# Mutating an antibody Fv against a Gustavvirus minor tail protein

The target is a minor tail protein from an unclassified Gustavvirus, possibly a single domain of it.

Target sequence (residues cited without a prefix): MTFILEFHGGIQDGLVLSAPEFVPQVPLPADVVISNLKDYAAWEPKDGDALAVYVFQGPPRPYRESGYFAHHLYLDRQVTLHEIGQNSE

Starting Fv (heavy chain H: and light chain L:, each numbered sequentially): VH: EVQLVESGGGLVQPGGSLRLSCAASGFNFRKDLMHWVRQATGKGLEWVSGINIANYAQYPDSVKGRFTISRENAKNSLYLQMNSLRAGDTAVYYCARTPPLFDESGGGMDVWGQGTTVTVSS VL: DIQMTQSPSTLSASVGDRVTITCRASQSVYSALAWYQQKPGKAPKLLIYKASSLQSGVPSRFSGSGSGTEFTLTISSLQPDDFATYYCKQSYGGYTFGQGTKVEIK

Structure prediction before any mutation:
């Protein structure tokens, strides 16, 4: 069973990925488009890289007629990998 | 070989502080989720913190406000600062990792250290 | 908080038995559930992730099933190496372990 993630805003706007696990915040590169899981696997984050942090805004919604649920994530902030972002707890 | 090694455990009085460290080797955990999990003697497992590459940290209510997780990517190291310690914090503390979110070959906490013991006693 | 309740708390079984352990979540965790094995004095070992996926290196006699709020770990034919404590863990909202199920020799 798979999570469907839909990303909104920023460079990854409109991205749809499947994931084997769910977390409420997903950091992605802010300056390189991720089109699929292969692109994500090839991404090697380094100190100084810009990250776009996408945050789940619930509840999840049925994804078309698939039987899966889509979790919608919205661009919340950009951070630099070396610099520590604010804890959202 | 992928390894996690915890250190910094010890005996401390109630109200005291300790800083735990976890050194990773055999991988760079930048995209990984990193966790601290504790276990009191004869008791079950309790997740106590997690952190991602963007420094988003999570805590259960039992430690929120007292414990702070952090990571130092250049040293491939994870830390847990524990303040205002109580007798109920006495446990073995494990460092664990979850593979990157989109790694289809993995999920869950697939690498664990052997733990470091924290004893809070007067 | 999402609570995880395992049953039974303790289970006595013989080598060759089919063993079933259940885990119930207080709300849907979809497929965000993992199973861990722990032996005394050792760190936990991941067996199953995303409810039913077998971790590399884990024997095929282990299987997981379920989604939403009810999940099952099955050992099809219990072996001497399988006497241990088993934990479920949800990862949908924070991380919560069940209280554990100890599998003992009958």
């Amino acid at each position: 069973m798979t999570f469907i993630l839909e990303f909104h805003g920023g460079i990854q706007d409109g991205l749809v990925l499947s994931a084997p696990e769910f977390v409420p915040q997903v950091p992605l590169p802010a300056d390189v488009v991720i089109s699929n899981l292969k692109d994500y696997a090839a991404w090697e984050p380094k100190d100084g890289d810009a990250l776009a942090v996408y945050v789940f805004q619930g509840p999840p919604r049925p994804y078309r007629e698939s039987g899966y649920f889509a979790h919608h994530l919205y661009l919340d902030r950009q951070v630099t990998l070396h610099e520590i972002g604010q804890n959202s707890e | 070989e992928v390894q996690l090694v915890e250190s910094g455990g010890g005996l401390v009085q109630p109200g005291g502080s300790l800083r735990l460290s976890c050194a990773a080797s055999g991988f760079n955990f930048r995209k990984d989720l990193m966790h601290w999990v504790r276990q009191a003697t004869g008791k079950g497992l309790e997740w106590v913190s997690g952190i991602n590459i963007a420094n988003y940290a999570q805590y259960p209510d039992s430690v929120k406000g007292r414990f702070t997780i952090s990571r130092e990517n250049a040293k491939n190291s994870l830390y847990l600062q524990m303040n205002s310690l109580r007798a109920g914090d006495t446990a073995v503390y494990y460092c664990a990792r979850t593979p990157p979110l989109f790694d289809e070959s993995g999920g869950g906490m697939d690498v664990w250290g052997q733990g470091t013991t924290v004893t809070v006693s007067s | 908080d999402i609570q995880m309740t395992q049953s039974p708390s303790t289970l006595s079984a013989s080598v060759g038995d089919r063993v079933t352990i259940t885990c119930r979540a207080s709300q849907s965790v979809y497929s965000a559930l993992a199973w861990y094995q722990q032996k005394p004095g050792k760190a936990p070992k991941l067996l199953i992730y995303k409810a039913s996926s077998l971790q590399s290196g884990v024997p095929s006699r282990f299987s997981g099933s379920g989604s939403g709020t009810e999940f099952t770990l099955t050992i099809s034919s219990l072996q001497p190496d399988d006497f241990a404590t088993y934990y479920c863990k949800q990862s949908y909202g924070g991380y919560t372990f069940g209280q554990g199920t100890k599998v003992e020799i009958k």

All structures and binding outcomes here are computed predictions, not measurements.

## Step 1: H:Lys31 to Ser

Introduced into this binder, H:Lys31 to Ser is a large setback for predicted binding. In CDR-H1, the lysine hydrogen-bonds to the backbone of Tyr40, Ala41 and Trp43 and rests against Tyr40, Trp43 and Pro45. The serine variant yields no reliable model of the complex. Lysine's amine probably caps exposed carbonyls at the end of a target helix, which serine is too short to reach. The starting design remains the parent.

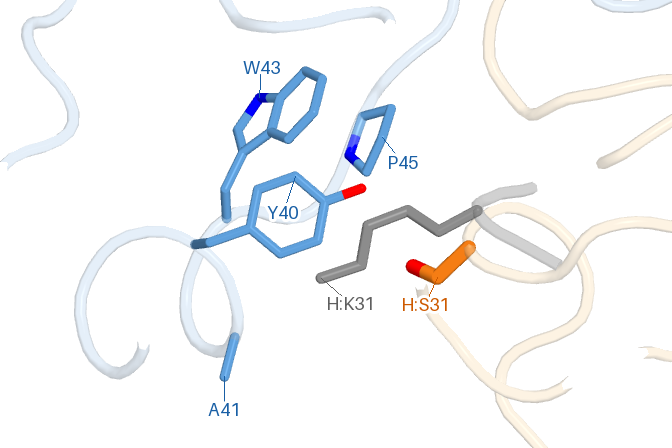
H:Lys31 to Ser beside Tyr40, Ala41, Trp43 and Pro45, with the old side chain gray, the new one orange and target residues blue. Only one of the repeated predictions is pictured each time, with dashes for its possible hydrogen bonds; only those that persist from model to model count as bonds in the text.

## Step 2: H:Ile53 to Leu and L:Ser31 to Asp

Predicted affinity for the variant with H:Ile53 to Leu and L:Ser31 to Asp goes up. In CDR-H2, leucine keeps isoleucine's contacts with Pro27, Pro45, Leu51 and Leu81 and adds Trp43. In CDR-L1, aspartate lies against Met1 as serine does, while neighboring L:Tyr30 loses Pro60.

Leucine branches farther from the backbone and may fit this hydrophobic patch better, and aspartate may suit the target's positively charged amino terminus. Their contributions cannot be separated. Both are carried forward in the new parent.

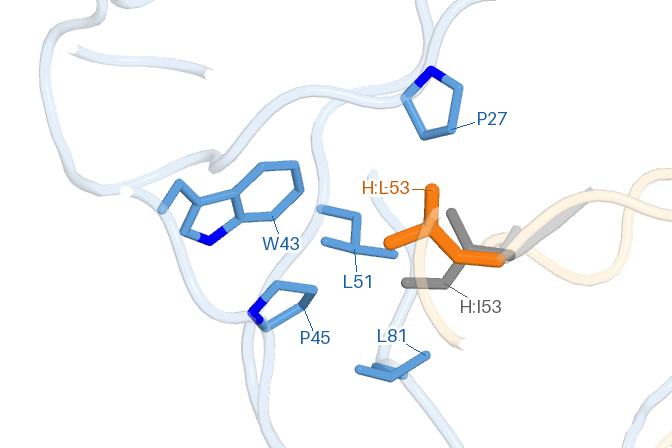
H:Ile53 to Leu with Pro27, Trp43, Pro45, Leu51 and Leu81.

## Step 3: H:Phe102 to Tyr and L:Tyr92 to Phe

Computed affinity after H:Phe102 to Tyr and L:Tyr92 to Phe is sharply reduced. In the parent, H:Phe102 of CDR-H3 sits among Leu5, Leu17, Ala19, Val26, Leu37 and Tyr40. L:Tyr92 of CDR-L3 touches Phe3, Phe22 and His71 and hydrogen-bonds to the histidine.

The variant cannot be placed on the target with confidence. One mutation brings a hydroxyl to a greasy pocket and the other removes a hydroxyl that has a partner, so either could be responsible. Neither is kept.

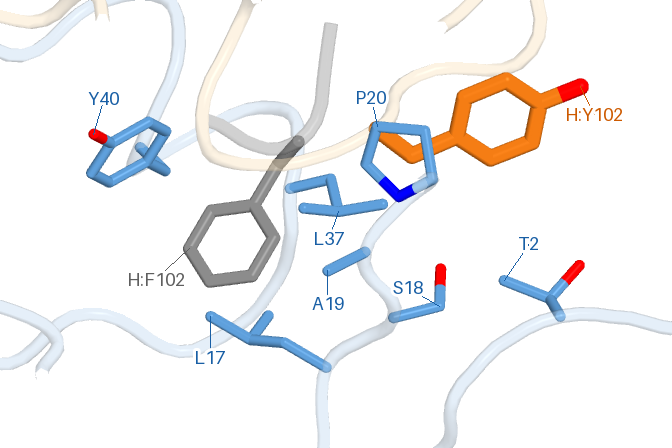
H:Phe102 to Tyr with Thr2, Leu17, Ser18, Ala19, Pro20, Leu37 and Tyr40.

## Step 4: H:Phe102 to Leu and L:Ala32 to Val

If you make H:Phe102 to Leu and L:Ala32 to Val in this binder, predicted binding drops steeply. No dependable pose emerges. Leucine is hydrophobic but may underfill the pocket that the phenyl ring occupies between the target's strands and helix. Valine may crowd Phe3, which the small CDR-L1 alanine touches. The pair leaves the cause open, and the parent stands.

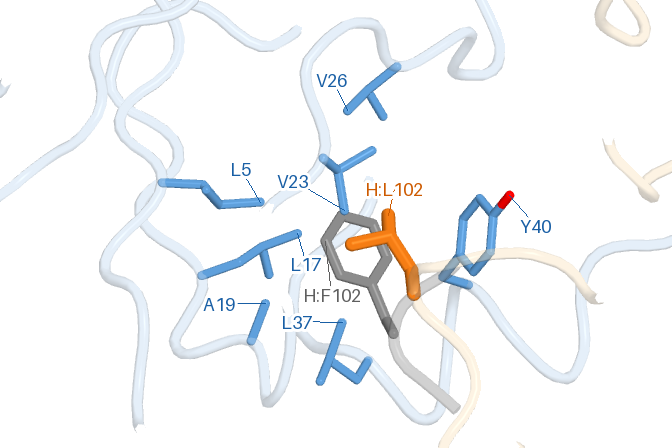
H:Phe102 to Leu with Leu5, Leu17, Ala19, Val23, Val26, Leu37 and Tyr40.

## Step 5: L:Ala32 to Phe

Next to the parent, the L:Ala32 to Phe variant is predicted to bind worse. The ring keeps alanine's contact with Phe3 and extends to Glu21 and Phe22, and H:Asn73 gains a hydrogen bond to Asp47. However, L:Tyr92 loses its contact with Phe3. The added bulk may disturb neighboring packing that is worth more than the new contacts. Alanine stays.

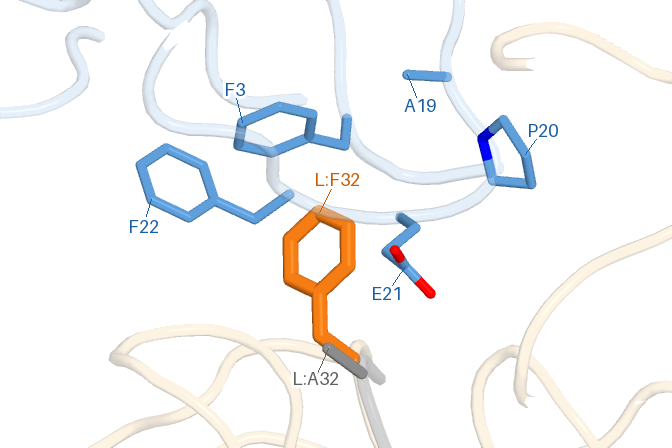
L:Ala32 to Phe with Phe3, Ala19, Pro20, Glu21 and Phe22.

## Step 6: L:Ser91 to Asp

Introduced into this binder, L:Ser91 to Asp is a major setback for modelled binding. This CDR-L3 serine only grazes Glu21 and Phe22 in the parent, yet its replacement leaves no trustworthy model of the complex. A larger, negatively charged side chain next to Glu21 plausibly brings both crowding and repulsion. The mutation is dropped.

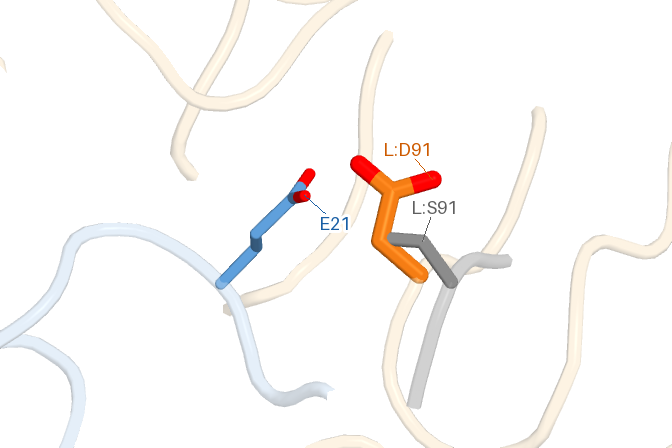
L:Ser91 to Asp near Glu21.

## Step 7: H:Leu53 to Ile and H:Tyr56 to Arg

Predicted affinity for the variant with H:Leu53 to Ile and H:Tyr56 to Arg goes down sharply. The parent's leucine occupies the patch around Pro27 and Trp43, while its tyrosine, also in CDR-H2, lies against Gln25 and makes a backbone hydrogen bond to Ser88.

The variant's placement is too uncertain to read contacts from. Isoleucine is compatible with a bound pose in the starting design, which casts suspicion on the charged arginine, but arginine is not tested alone. Both are discarded.

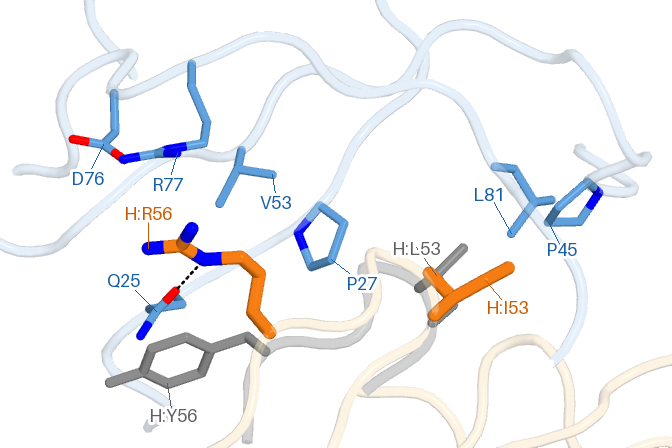
H:Leu53 to Ile and H:Tyr56 to Arg with Gln25, Pro27, Pro45, Val53, Asp76, Arg77 and Leu81.

## Step 8: H:Leu33 to Lys

Expected affinity after H:Leu33 to Lys is reduced. The CDR-H1 leucine brushes Glu21 and Val23. Lysine could in principle pair with the glutamate, but it makes no stable contact with the target. Such slight contacts explain little; leucine may matter more for supporting the binder's own loops. It is retained.

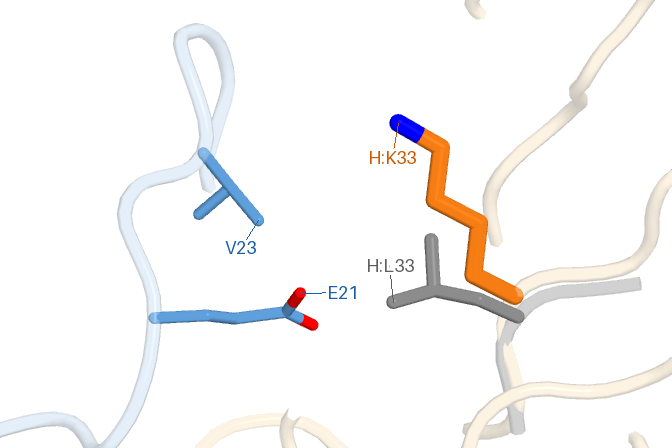
H:Leu33 to Lys near Glu21 and Val23.

## Step 9: H:Arg30 to Val and H:Leu53 to Ser

If you make H:Arg30 to Val and H:Leu53 to Ser, predicted binding falls a long way. In the parent, the CDR-H1 arginine leans on Pro45 and forms a salt bridge with Glu83, and the leucine covers Pro27, Trp43, Pro45, Leu51 and Leu81.

The variant has no convincing bound pose. Valine cannot form the salt bridge, and serine offers little to a hydrophobic patch. Either loss, or both, could account for the result. The parent is unchanged.

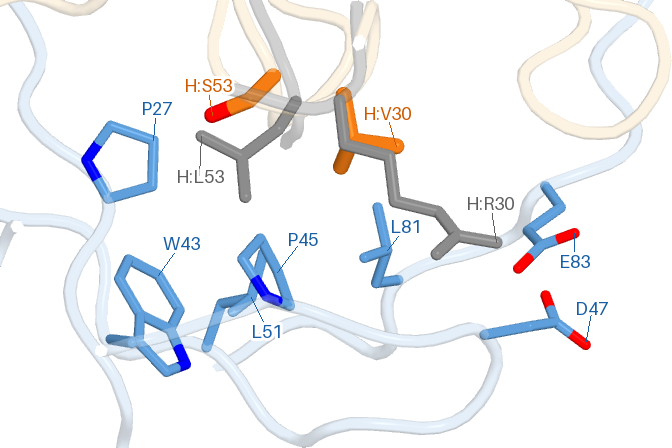
H:Leu53 to Ser and H:Arg30 to Val with Pro27, Trp43, Pro45, Asp47, Leu51, Leu81 and Glu83.

## Step 10: H:Leu101 to Arg

Compared with the parent, the H:Leu101 to Arg variant binds worse in the prediction. The CDR-H3 leucine nestles against Val23 and Val26, whereas arginine leaves both and only skims Pro20. Elsewhere, L:Tyr30 regains Pro60 and H:Asn73 loses Glu83. No salt bridge to nearby Glu21 appears, so the mutation seems to give up hydrophobic packing for little return. Leucine stays.

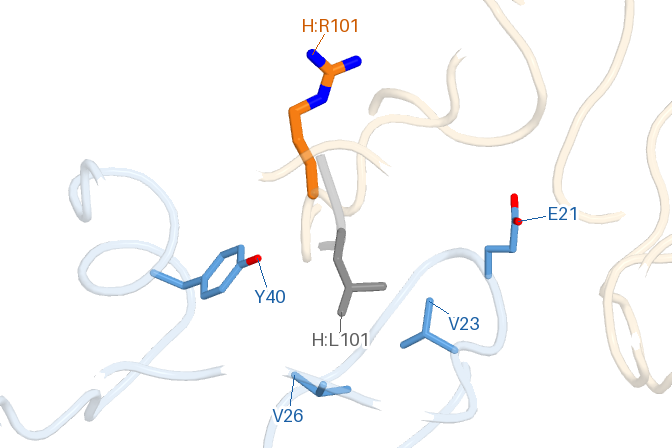
H:Leu101 to Arg with Glu21, Val23, Val26 and Tyr40.

## Step 11: L:Tyr92 to Trp

Introduced into this binder, L:Tyr92 to Trp is a severe setback for predicted binding. Tyrosine fits among Phe3, Phe22 and His71, while the tryptophan variant cannot be reliably positioned. The indole is bulkier and lacks the hydroxyl that can bond to His71. Phenylalanine in step 3 also lacks it, which is consistent with a need for more than an aromatic ring here. Tyrosine is kept.

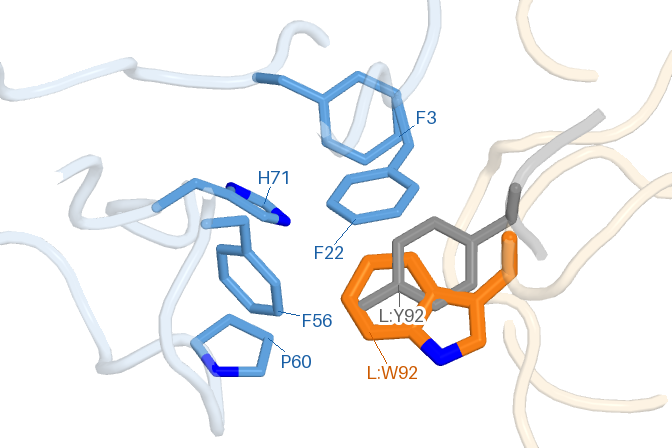
L:Tyr92 to Trp with Phe3, Phe22, Phe56, Pro60 and His71.

## Step 12: L:Ser91 to Tyr

Predicted affinity for the L:Ser91 to Tyr variant goes down. Despite its size, tyrosine makes only the same glancing contacts with Glu21 and Phe22 as serine, and L:Lys50 in CDR-L2 loses Pro20. Together with step 6, this suggests that the position prefers a small side chain, with bulk less damaging than a negative charge. Serine remains.

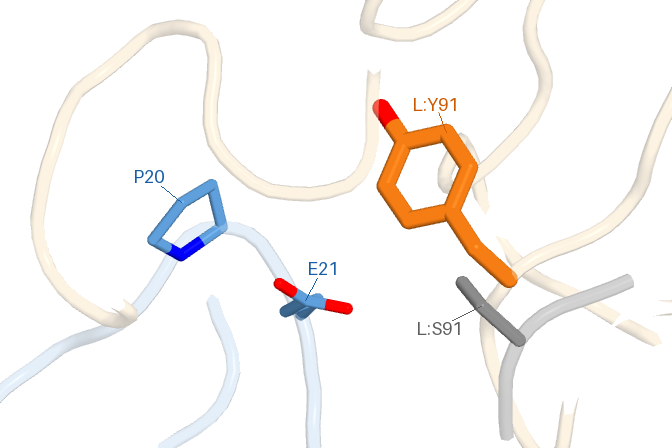
L:Ser91 to Tyr near Pro20 and Glu21.

## Step 13: H:Asn55 to Ser

Computed affinity after H:Asn55 to Ser is essentially unchanged. The CDR-H2 asparagine touches Gly85 and Gln86 and hydrogen-bonds through its backbone to Ser88. Serine keeps Gly85 and bonds to the backbone of Gln86 instead, while H:Asn73 gains a hydrogen bond to Asp47. The target's C-terminal tail seems able to accommodate either polar residue. With no clear gain, the parent keeps asparagine.

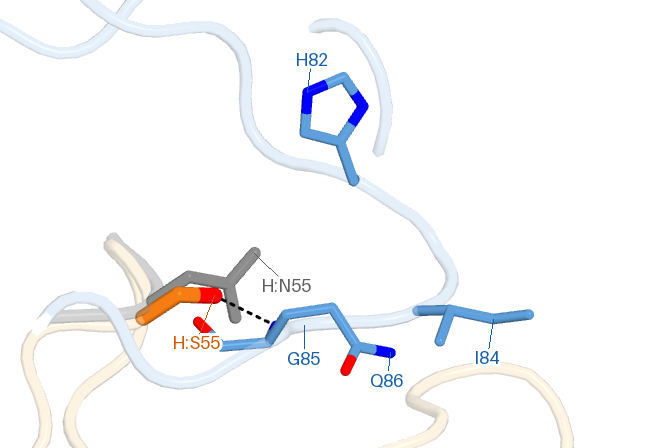
H:Asn55 to Ser with His82, Ile84, Gly85 and Gln86.

## Step 14: H:Tyr56 to Ile

If you make H:Tyr56 to Ile in this binder, predicted binding goes up. Tyrosine's contact with Gln25 and backbone bond to Ser88 give way to packing against Val53 and Glu89. New hydrogen bonds join H:Arg30 to the Pro45 backbone, the H:Ala54 backbone to Asn87, and H:Asn55 to the His82 backbone. Meanwhile, packing is lost between H:Lys31 and Trp43, H:Asn73 and Glu83, and L:Ala32 and Phe3.

A compact hydrophobic side chain probably suits Val53 and lets the target's tail settle against CDR-H2, which the long, charged arginine of step 7 may not allow. This variant becomes the parent.

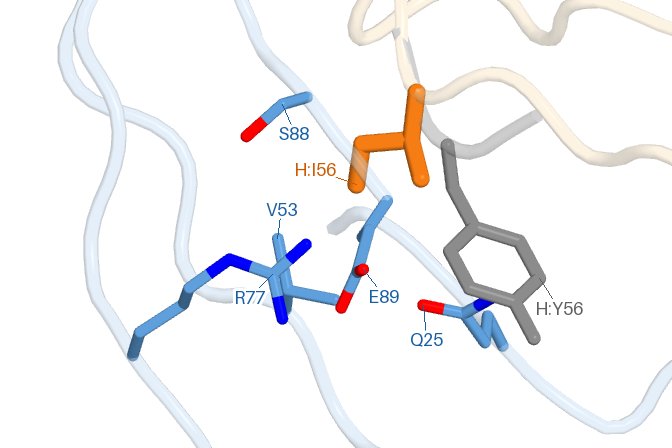
H:Tyr56 to Ile with Gln25, Val53, Arg77, Ser88 and Glu89.

## Step 15: H:Ser105 to Gly and H:Gly106 to Ser

Next to the new parent, the variant with H:Ser105 to Gly and H:Gly106 to Ser is predicted to bind worse. Position 105 has no lasting target contact with either residue. At 106, glycine grazes Glu21 and serine grazes Pro20 as well. The losses lie earlier in CDR-H3, where H:Leu101 leaves Tyr40 and H:Phe102 loses its backbone hydrogen bond to Glu21. Moving the flexible glycine may alter how the loop presents these residues. The swap is not kept.

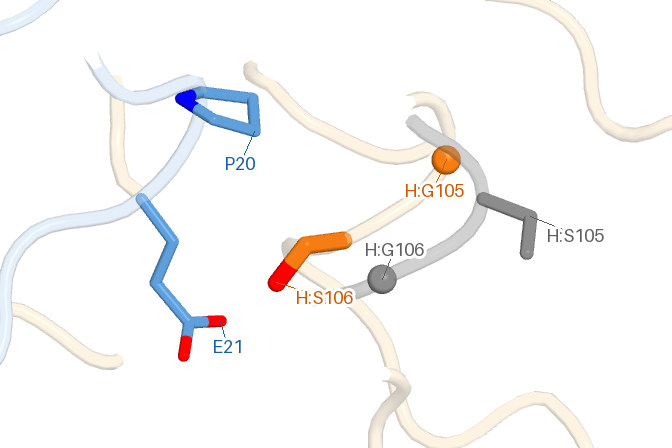
H:Gly106 to Ser and H:Ser105 to Gly near Pro20 and Glu21.

## Step 16: H:Asp103 to Gln and L:Tyr30 to Val

Introduced together, H:Asp103 to Gln and L:Tyr30 to Val are a setback for predicted binding. The CDR-H3 aspartate lightly touches Pro20 and Glu21, and glutamine only Pro20. In CDR-L1, tyrosine spans Met1, Phe3 and His71, but valine reaches only Phe3.

Elsewhere, H:Lys31 gains Trp43, H:Asn52 gains Pro27, and H:Leu101 trades Glu21 for Ala19. H:Asn55 loses its bond to His82, and H:Ile56 loses Glu89. Removing the broad ring is a plausible cause, though it is not isolated. Neither mutation is carried forward.

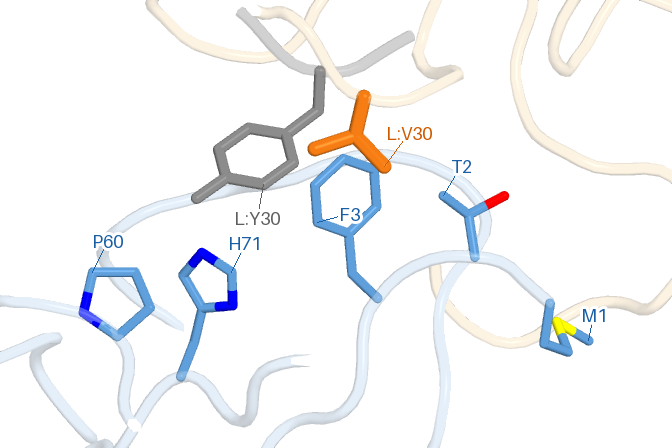
L:Tyr30 to Val with Met1, Thr2, Phe3, Pro60 and His71.

## Step 17: H:Gly106 to Ser

Predicted affinity for the H:Gly106 to Ser variant stays about the same. Serine turns a faint contact with Glu21 into a hydrogen bond, perhaps offset by the cost of displacing water or restricting the loop. Since this mutation is neutral alone, the loss in step 15 points to H:Ser105 to Gly or to the combination. The parent keeps glycine.

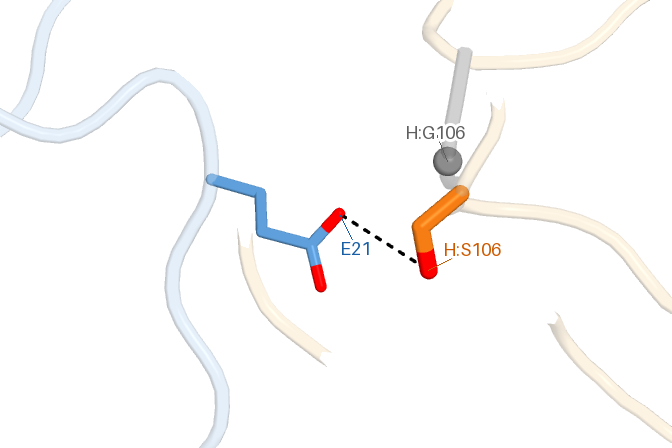
H:Gly106 to Ser beside Glu21.

## Step 18: H:Thr98 to Ser and H:Asp103 to Glu

Expected affinity after H:Thr98 to Ser and H:Asp103 to Glu is about unchanged. Neither residue at position 98 holds a target contact, and glutamate at 103 skims Pro20 and Glu21 just as aspartate does. Both CDR-H3 mutations preserve side-chain chemistry away from the main contacts, which probably explains the tolerance. Neither is adopted.

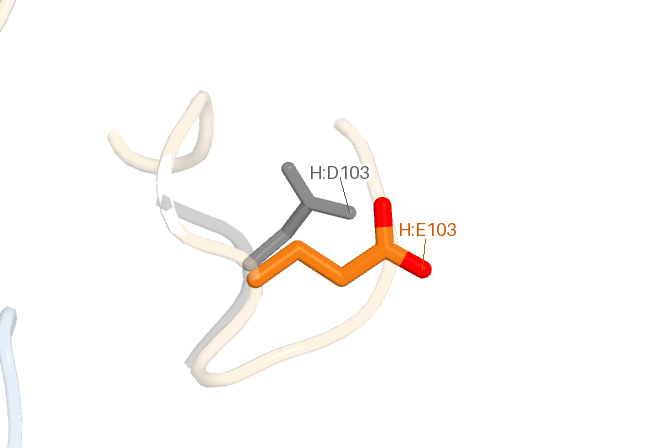
H:Asp103 to Glu, with no target residue close enough to be drawn.

## The best design

The best design is the step 14 variant, carrying H:Ile53 to Leu, L:Ser31 to Asp and H:Tyr56 to Ile. It is predicted to bind far better than the starting Fv, with moderate confidence in the modelled interface.

Final sequence: VH: EVQLVESGGGLVQPGGSLRLSCAASGFNFRKDLMHWVRQATGKGLEWVSGINLANIAQYPDSVKGRFTISRENAKNSLYLQMNSLRAGDTAVYYCARTPPLFDESGGGMDVWGQGTTVTVSS VL: DIQMTQSPSTLSASVGDRVTITCRASQSVYDALAWYQQKPGKAPKLLIYKASSLQSGVPSRFSGSGSGTEFTLTISSLQPDDFATYYCKQSYGGYTFGQGTKVEIK

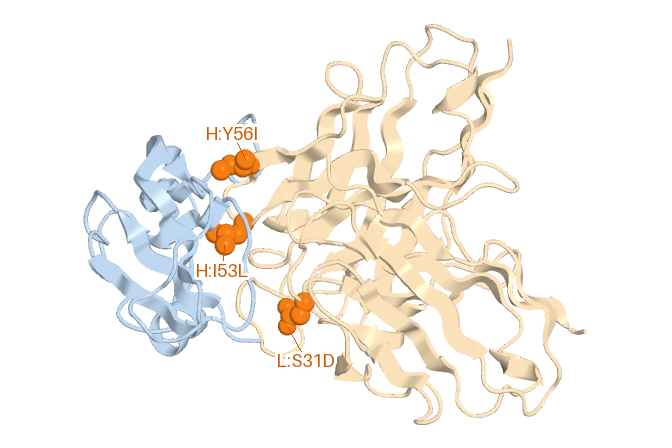
The whole final complex, with the target pale blue, the binder pale orange and the side chains that differ from the start as orange spheres.

## What this target wants from a binder

The predictions favor hydrophobic side chains matched in shape to their sites. H:Phe102 fills the pocket around Leu5, Ala19, Val26, Leu37 and Tyr40, with H:Leu101 alongside on Val23 and Val26. H:Leu53 covers Pro27, Trp43 and Pro45, and compact H:Ile56 meets Val53. The evidence for H:Phe102 and H:Leu53 comes from paired mutations, so it is less direct.

Among polar contacts, the predictions favor a long, positive H:Lys31 at the backbone of Tyr40, Ala41 and Trp43, and L:Tyr92 with its hydroxyl toward His71. The final model also has H:Arg30 salt-bridged to Asp47, L:Asp31 bonded to the Met1 backbone, and L:Tyr30 across Met1, Phe3 and His71, though none is tested alone.

The predictions disfavor bulk at L:Ala32 and L:Ser91, an acid at L:Ser91, and positive charge in place of H:Leu33 or H:Leu101, despite nearby Glu21. Modest substitutions at H:Asn55, H:Thr98, H:Asp103 and H:Gly106 can be tolerated but bring no clear predicted gain, even when they add a hydrogen bond.